# A nanobody against a lectin domain of the mouse mannose receptor

The starting design was a 125-residue nanobody that sat mainly through its CDR3 loop on a C-type lectin domain of mouse macrophage mannose receptor 1.

Target sequence: LTGILYQINSKSALTWHQARASCKQQNADLLSVTEIHEQMYLTGLTSSLSSGLWIGLNSLSVRSGWQWAGGSPFRYLNWLPGSPSSEPGKSCVSLNPGKNAKWENLECVQKLGYICK

Starting nanobody: QVQLQESGGGLVQAGGSLRLSCAASGGTSLIERMGWFRQAPGKEREFVAASRWSSGRTYYADSVRGRFTISRDNAKNTVYLEMNSLKPEDTAVYYCAASSDDFDLYYREYAYAFWGQGTQVTVSS

In silico complex, binder last:
Amino acid sequence: LTGILYQINSKSALTWHQARASCKQQNADLLSVTEIHEQMYLTGLTSSLSSGLWIGLNSLSVRSGWQWAGGSPFRYLNWLPGSPSSEPGKSCVSLNPGKNAKWENLECVQKLGYICK
Amino acid sequence: QVQLQESGGGLVQAGGSLRLSCAASGGTSLIERMGWFRQAPGKEREFVAASRWSSGRTYYADSVRGRFTISRDNAKNTVYLEMNSLKPEDTAVYYCAASSDDFDLYYREYAYAFWGQGTQVTVSS
Repeated sequence: LTGILYQINSKSALTWHQARASCKQQNADLLSVTEIHEQMYLTGLTSSLSSGLWIGLNSLSVRSGWQWAGGSPFRYLNWLPGSPSSEPGKSCVSLNPGKNAKWENLECVQKLGYICK
Repeated sequence: QVQLQESGGGLVQAGGSLRLSCAASGGTSLIERMGWFRQAPGKEREFVAASRWSSGRTYYADSVRGRFTISRDNAKNTVYLEMNSLKPEDTAVYYCAASSDDFDLYYREYAYAFWGQGTQVTVSS
């Protein structure tokens, strides 16, 4: 974990797809969280923030269910209680610093900050 | 950064043809899909056509199917929209768009991160 660079873009307001494109322009992708120590680190790193941040978790492929945009295995879970919502169209996922950095699915058109890895 | 430049718009009589071009520059290796949208006065921007970068698979709005053709010149990083049998209702500003991903959202403008400035197409009756 100590060799991994995270970029937190808390002052931006981008849709999920715009945020992913921004990360990719920097030779990165939207954040994937693959295990608990990584999540604990990110919880600390974002603890001073209050607004949700886009991460790479999405359900945009009809055949895949939930997946990380960069292709990391989806095995570790950190959903906010009550998430993921089954409402149609909530296909993109934010990390929520004000809610202990737990994850919530939202409509991909919302404009949020984001985390690149 | 990916930059898109449209050209080829203009005035044409109903039944006529135009060819729009969109040249991509900058980090073009990021592009997974390119498409065309249009916005008529007083209307929301709507999907026209899209092409997947890797496979060349094409998609069209029902209103243009059979009349418009999207194509690509790999050597020039350029996508084209051949517009035939033009109607007054095709009058709009046409925008080129590009996406760095290839989800099944080819018809949604929010899925495209990069946009051109638009080119005007006017079809007179």

Residues are numbered sequentially along each chain, without an antibody numbering scheme. All structures and binding effects here were computed, and none was measured.

In CDR1, L30 rested against the target's helical K24 and Q25. In CDR3, the backbone of S100 hydrogen-bonded to target K24, A113 met target Q18, and F114 covered target A21 and Q25. Two aromatic side chains bridged helix and loop: F103 touched the target's W16 and L60, and Y110 its H17 and V109.

## CDR3 beside the target's W16 and L60

The binder bearing S100G/F103L/A111I was predicted to fall far short of the starting design. It could not be placed reliably, leaving its new contacts unknown. The mutations made position 100 more flexible, removed the ring beside target W16 and L60, and enlarged an alanine that had grazed target H17. Their effects could not be separated.

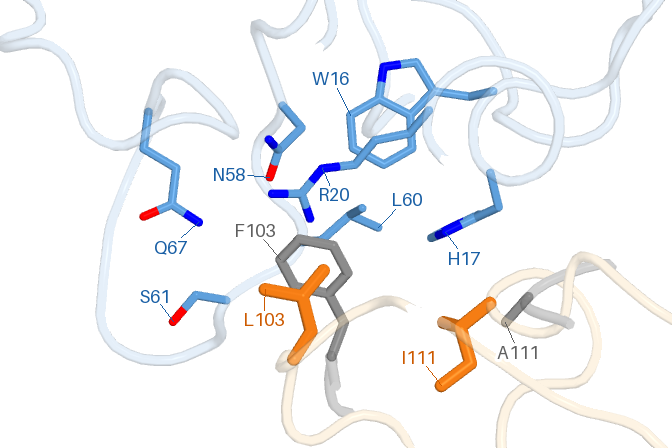
F103L and A111I near target W16, H17 and L60, with old side chains gray, new ones orange and target residues blue. These views use one predicted model apiece and draw its polar contacts as dashes; the text goes by what most predictions agree on, which may be fewer bonds.

With F103P, the complex was likely much looser than the starting one. Again no dependable pose emerged, this time from a single mutation. Proline cannot reach as far as phenylalanine and also restricts the backbone, so lost packing against target W16 and L60, a distorted CDR3, or both may have been responsible.

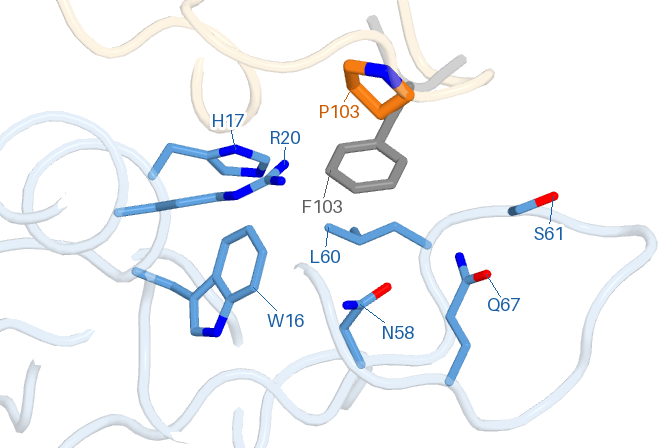
F103P with target W16, H17, N58 and L60.

Carrying D104L, the binder was impaired in predicted binding relative to the start. Neither side chain made a lasting contact with the target, so the contacts did not explain the loss. An exposed leucine may simply have suited the loop less well than aspartate.

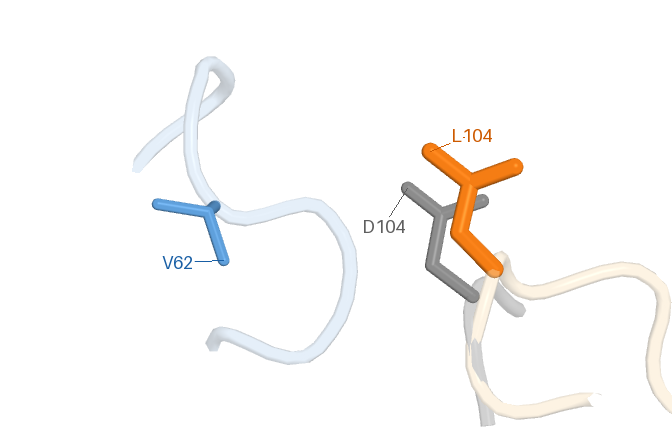
D104L with target V62.

## The helix around the target's A21, K24 and Q25

L30N/A111L/F114V was predicted to reduce affinity sharply from the starting level, and the model found no convincing arrangement for the complex. L30 had lain along target K24 and Q25, and F114 across target A21 and Q25. Making one polar and the other smaller plausibly weakened this patch, although the larger residue at 111 was a third variable.

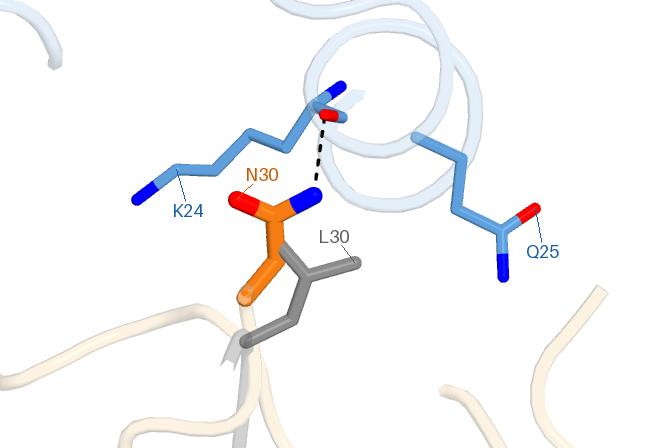
L30N with target K24 and Q25.

With L30I/S100A/A111L, the models suggested, the binder may well have bound more avidly than the start. I30 kept leucine's contacts with target K24 and Q25. A100 retained the backbone hydrogen bond to K24 and added a nonpolar contact with target A21, while L111 settled against target H17, which alanine had only brushed. The binder's E32 also gained a salt bridge to K24. The credit belonged to the mutations as a set, and all were carried forward in the best design so far.

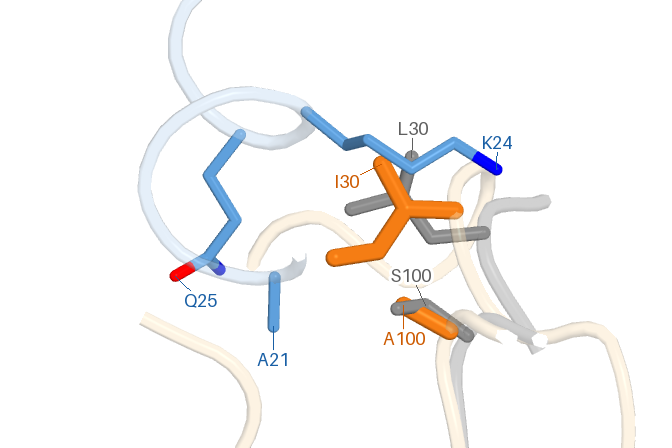
L30I and S100A with target A21, K24 and Q25.

## CDR3 around the target's H17

Where Y110V/L111F/A113S was made, computed affinity dropped far below that of the best design so far. V110 still touched target V109 but exchanged H17 for T15. F111 reached target L60 as well as H17, and S113 traded packing against target Q18 for a hydrogen bond to the H17 backbone. The new contacts apparently did not make up for those surrendered.

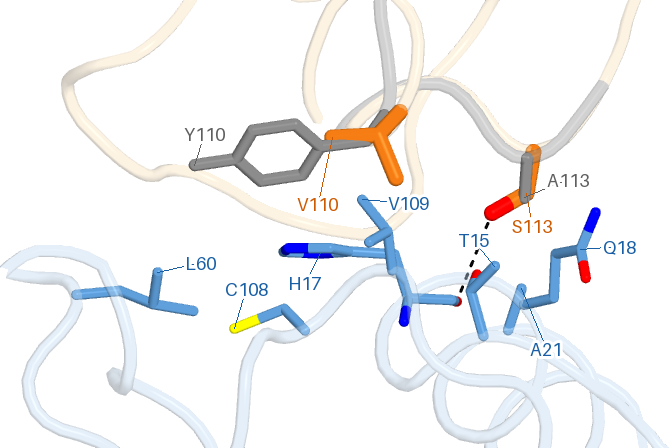
Y110V and A113S with target T15, H17, Q18 and V109.

The binder bearing D101S/Y110V/L111Y greatly underperformed the best design so far in the predictions. D101 had formed a hydrogen bond with target H17 and a salt bridge with target R20, whereas neutral serine offered only a hydrogen bond to R20. V110 again lost H17. Y111 added contact with target L60, and the binder's D104 bonded to the backbone of target V62, but these gains seemed to count for less than the lost charge pair and ring contact.

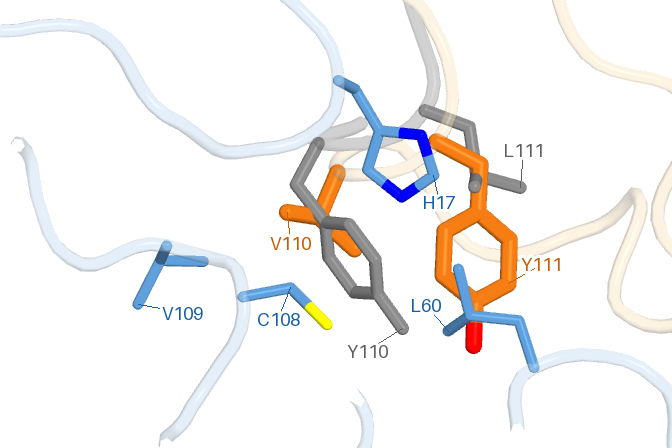
Y110V and L111Y with target H17, L60 and V109.

## CDR1 and CDR3 along the helix

With I30L/A100S/Y107R, the modelled complex was much looser than with the best design so far. Positions 30 and 100 returned to their original residues, keeping their contacts with target K24 and Q25 but giving up the one with A21. Neither residue at 107 engaged the target steadily. Elsewhere, the binder's E32 lost its salt bridge to K24, and D101 lost its hydrogen bond and F103 its packing with target H17, although the Y110 backbone gained a bond to H17. The reversions, the new positive charge, or both may have shifted the loops.

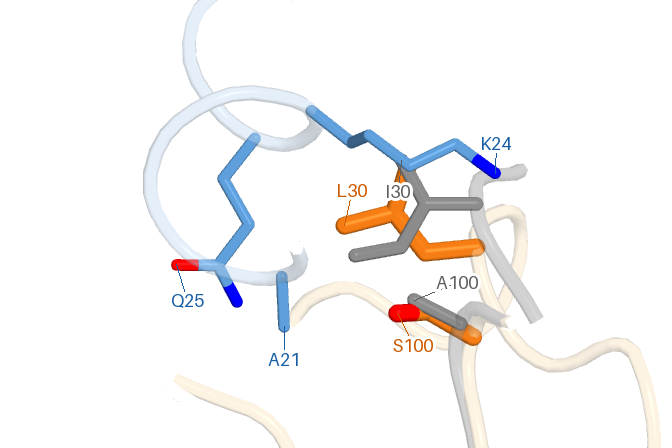
I30L and A100S with target A21, K24 and Q25.

Carrying L105I, the binder improved in predicted binding on the best design so far, and the mutation was kept. Both isomers only skimmed target L60, but the binder's D101 now also pressed against target H17. Isoleucine branches closer to the backbone than leucine and may have steadied CDR3 in a useful shape.

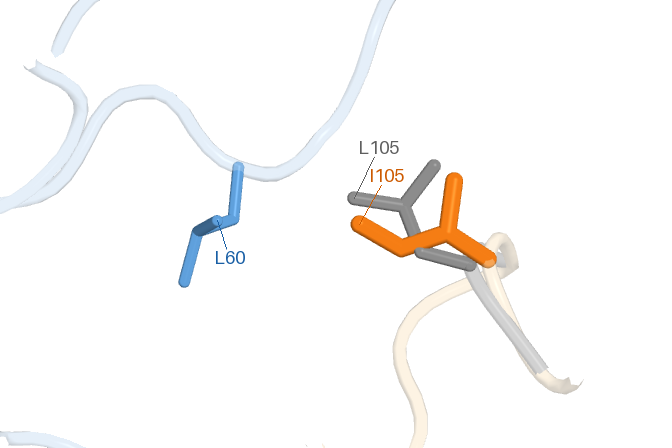
L105I with target L60.

D101G was predicted to cut affinity steeply compared with the best design so far. No trustworthy pose remained. Glycine removed the side chain that had both hydrogen-bonded to and lain against target H17 while pairing with target R20, and it may also have loosened the loop. Together with the serine mutant, this suggested that a carboxylate suited the site.

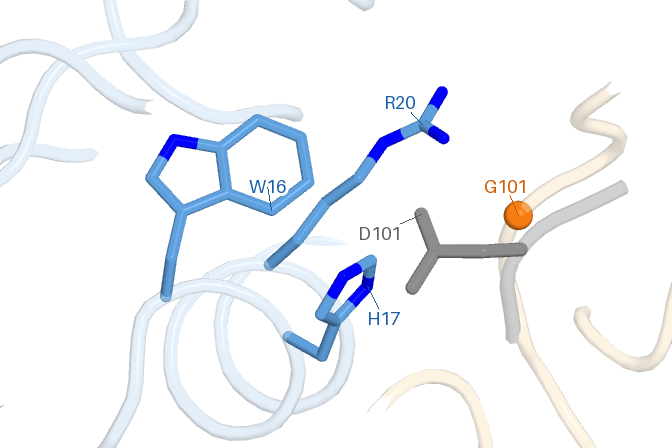
D101G with target W16, H17 and R20.

With Y110Q/L111H/A113S, the binder was expected to bind far less avidly than the best design so far. Q110 held target V109 but not H17, and S113 again swapped Q18 packing for a bond to the H17 backbone. H111 leaned on target H17, which L111 by then touched only lightly. The binder's F103 gained target N58, while D101 lost its packing against H17. As before, a larger contact from 111 did not rescue a mutant lacking Y110.

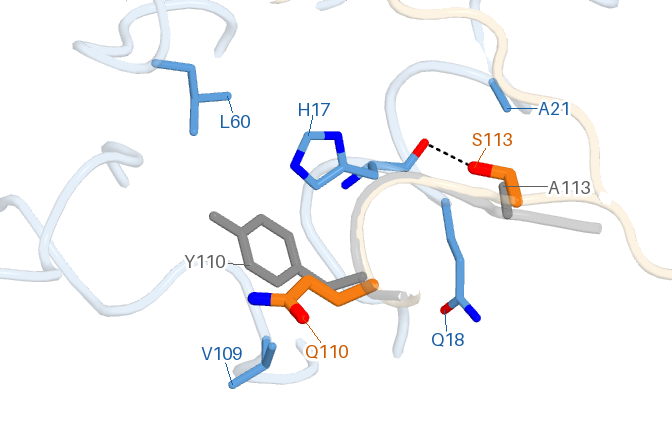
A113S and Y110Q with target H17, Q18 and V109.

Where A113T was made, predicted affinity slipped below that of the best design so far. Threonine kept alanine's contact with target Q18 and added H17, so lost contacts were not the explanation. Its hydroxyl may have been awkward to accommodate so close to the helix, which would also fit the serine mutants.

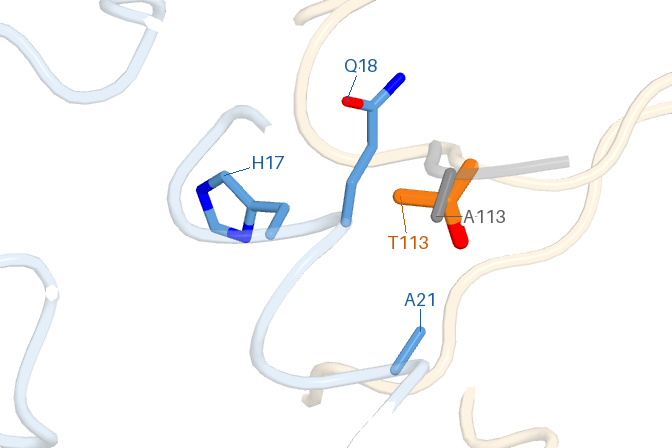
A113T with target H17, Q18 and A21.

The binder bearing A100Y/Y110G/L111M was computed to perform far worse than the best design so far, and its position on the target was left unresolved. Tyrosine may have crowded the spot where A100 met target A21, while glycine removed the ring spanning target H17 and V109. Methionine replaced a leucine at the margin of H17. No single mutation could be blamed.

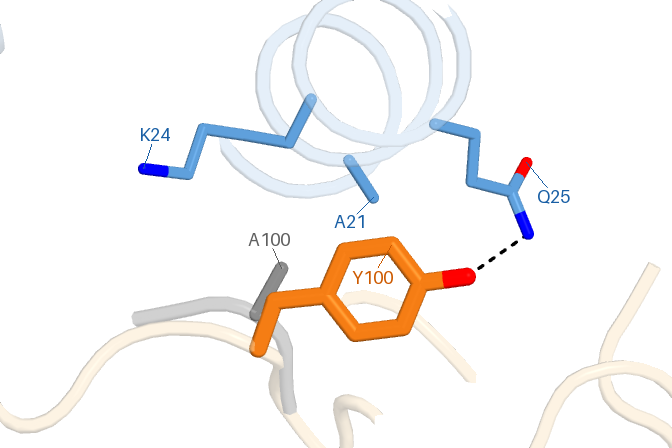
A100Y with target A21, K24 and Q25.

## The edge and center of the interface

With R33Y, the complex was predicted to be tighter than with the best design so far, and this mutation was carried forward. Neither arginine nor tyrosine at this CDR1 position held a stable contact with the target, but the binder's F103 gained one with target N58. The benefit was presumably indirect, perhaps through support for CDR3 or the removal of a positive charge from a binder facing target R20 and K24.

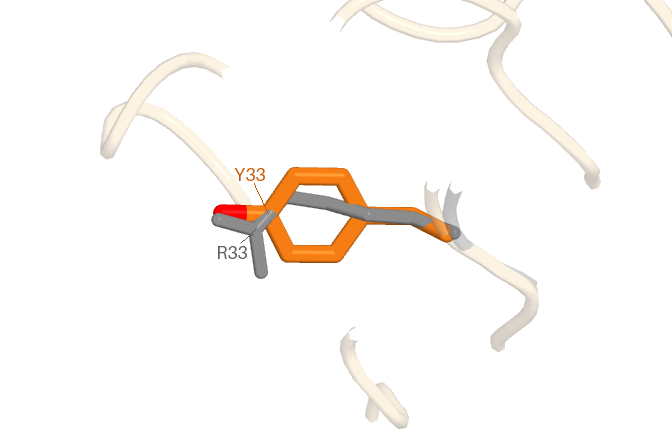
R33Y, with no target residue near enough to be drawn.

Carrying A100G, the binder showed weaker modelled binding than the best design so far. The backbone hydrogen bond to target K24 survived, but position 100 no longer touched target A21, and the binder's I30 picked up that contact instead. This single mutation suggested that alanine's methyl group mattered, by filling space or by limiting backbone motion.

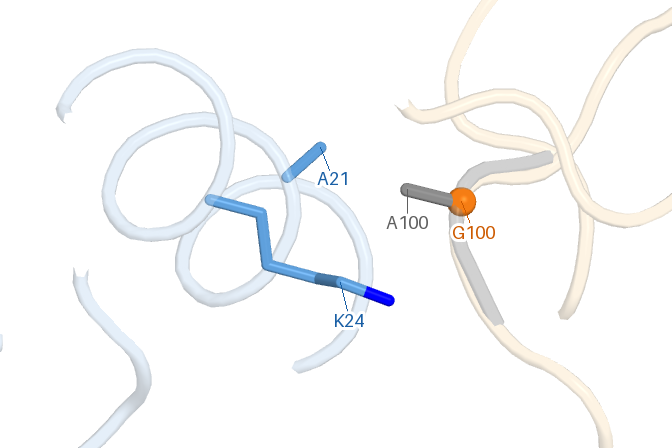
A100G with target A21 and K24.

F103K was predicted to lower affinity greatly relative to the best design so far. The phenyl ring had nestled among target W16, H17, N58 and L60. Lysine kept only L60 and brought its positive charge near target R20, while the binder's D101 lost its hydrogen bond to H17. Poorer packing and charge repulsion probably both contributed.

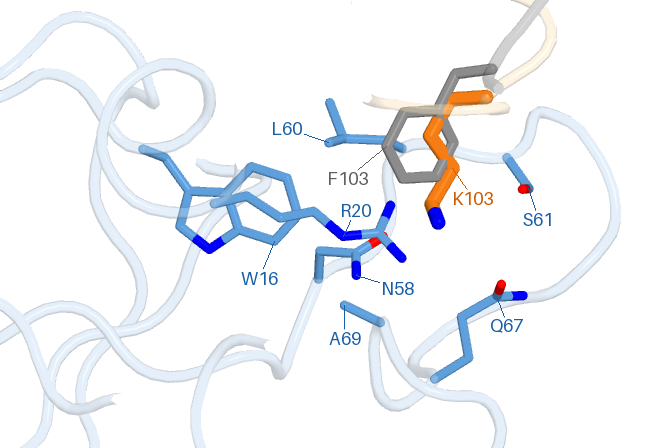
F103K with target W16, R20, N58 and L60.

## What this target wants from a binder

The best design overall carried L30I/R33Y/S100A/L105I/A111L. It was predicted to bind far better than the start, with a confidently modelled interface.

Final nanobody: QVQLQESGGGLVQAGGSLRLSCAASGGTSIIEYMGWFRQAPGKEREFVAASRWSSGRTYYADSVRGRFTISRDNAKNTVYLEMNSLKPEDTAVYYCAASADDFDIYYREYLYAFWGQGTQVTVSS

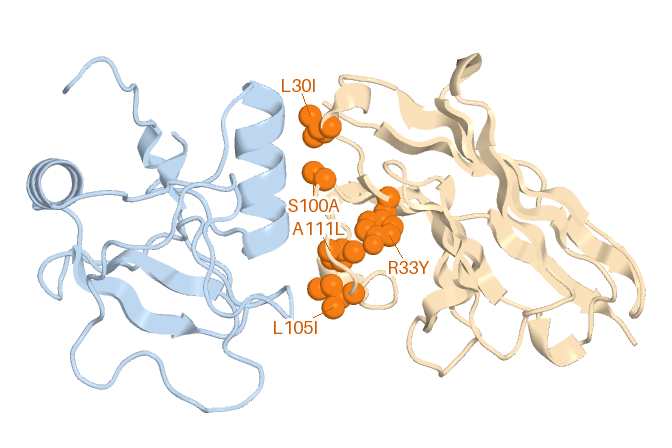
The final complex, with the target pale blue, the binder pale orange and side chains that differ from the start as orange spheres.

The predictions favor a binder that surrounds the target's H17. An aromatic ring at 103 covers target W16, H17, N58 and L60, and aspartate at 101 hydrogen-bonds to H17 and pairs with target R20. Tyrosine at 110 spans target H17 and V109, though it was only ever replaced alongside other mutations.

Along the helix, they favor small nonpolar side chains: alanine at 100 against target A21, with its backbone bonded to K24, and alanine at 113 against Q18. The binder's I30 and F114 supply larger nonpolar surfaces over target A21, K24 and Q25, though neither was tested alone, and the backbone of framework V2 bonds to Q25. Tyrosine at 33, isoleucine at 105 and aspartate at 104 are also preferred, despite little direct contact.

The predictions argue against a positive charge near target R20, losing the ring at 103 or the carboxylate at 101, glycine at 100, and threonine at 113. Extra contacts from 111 or 113 appear to be no substitute for keeping these central interactions in place.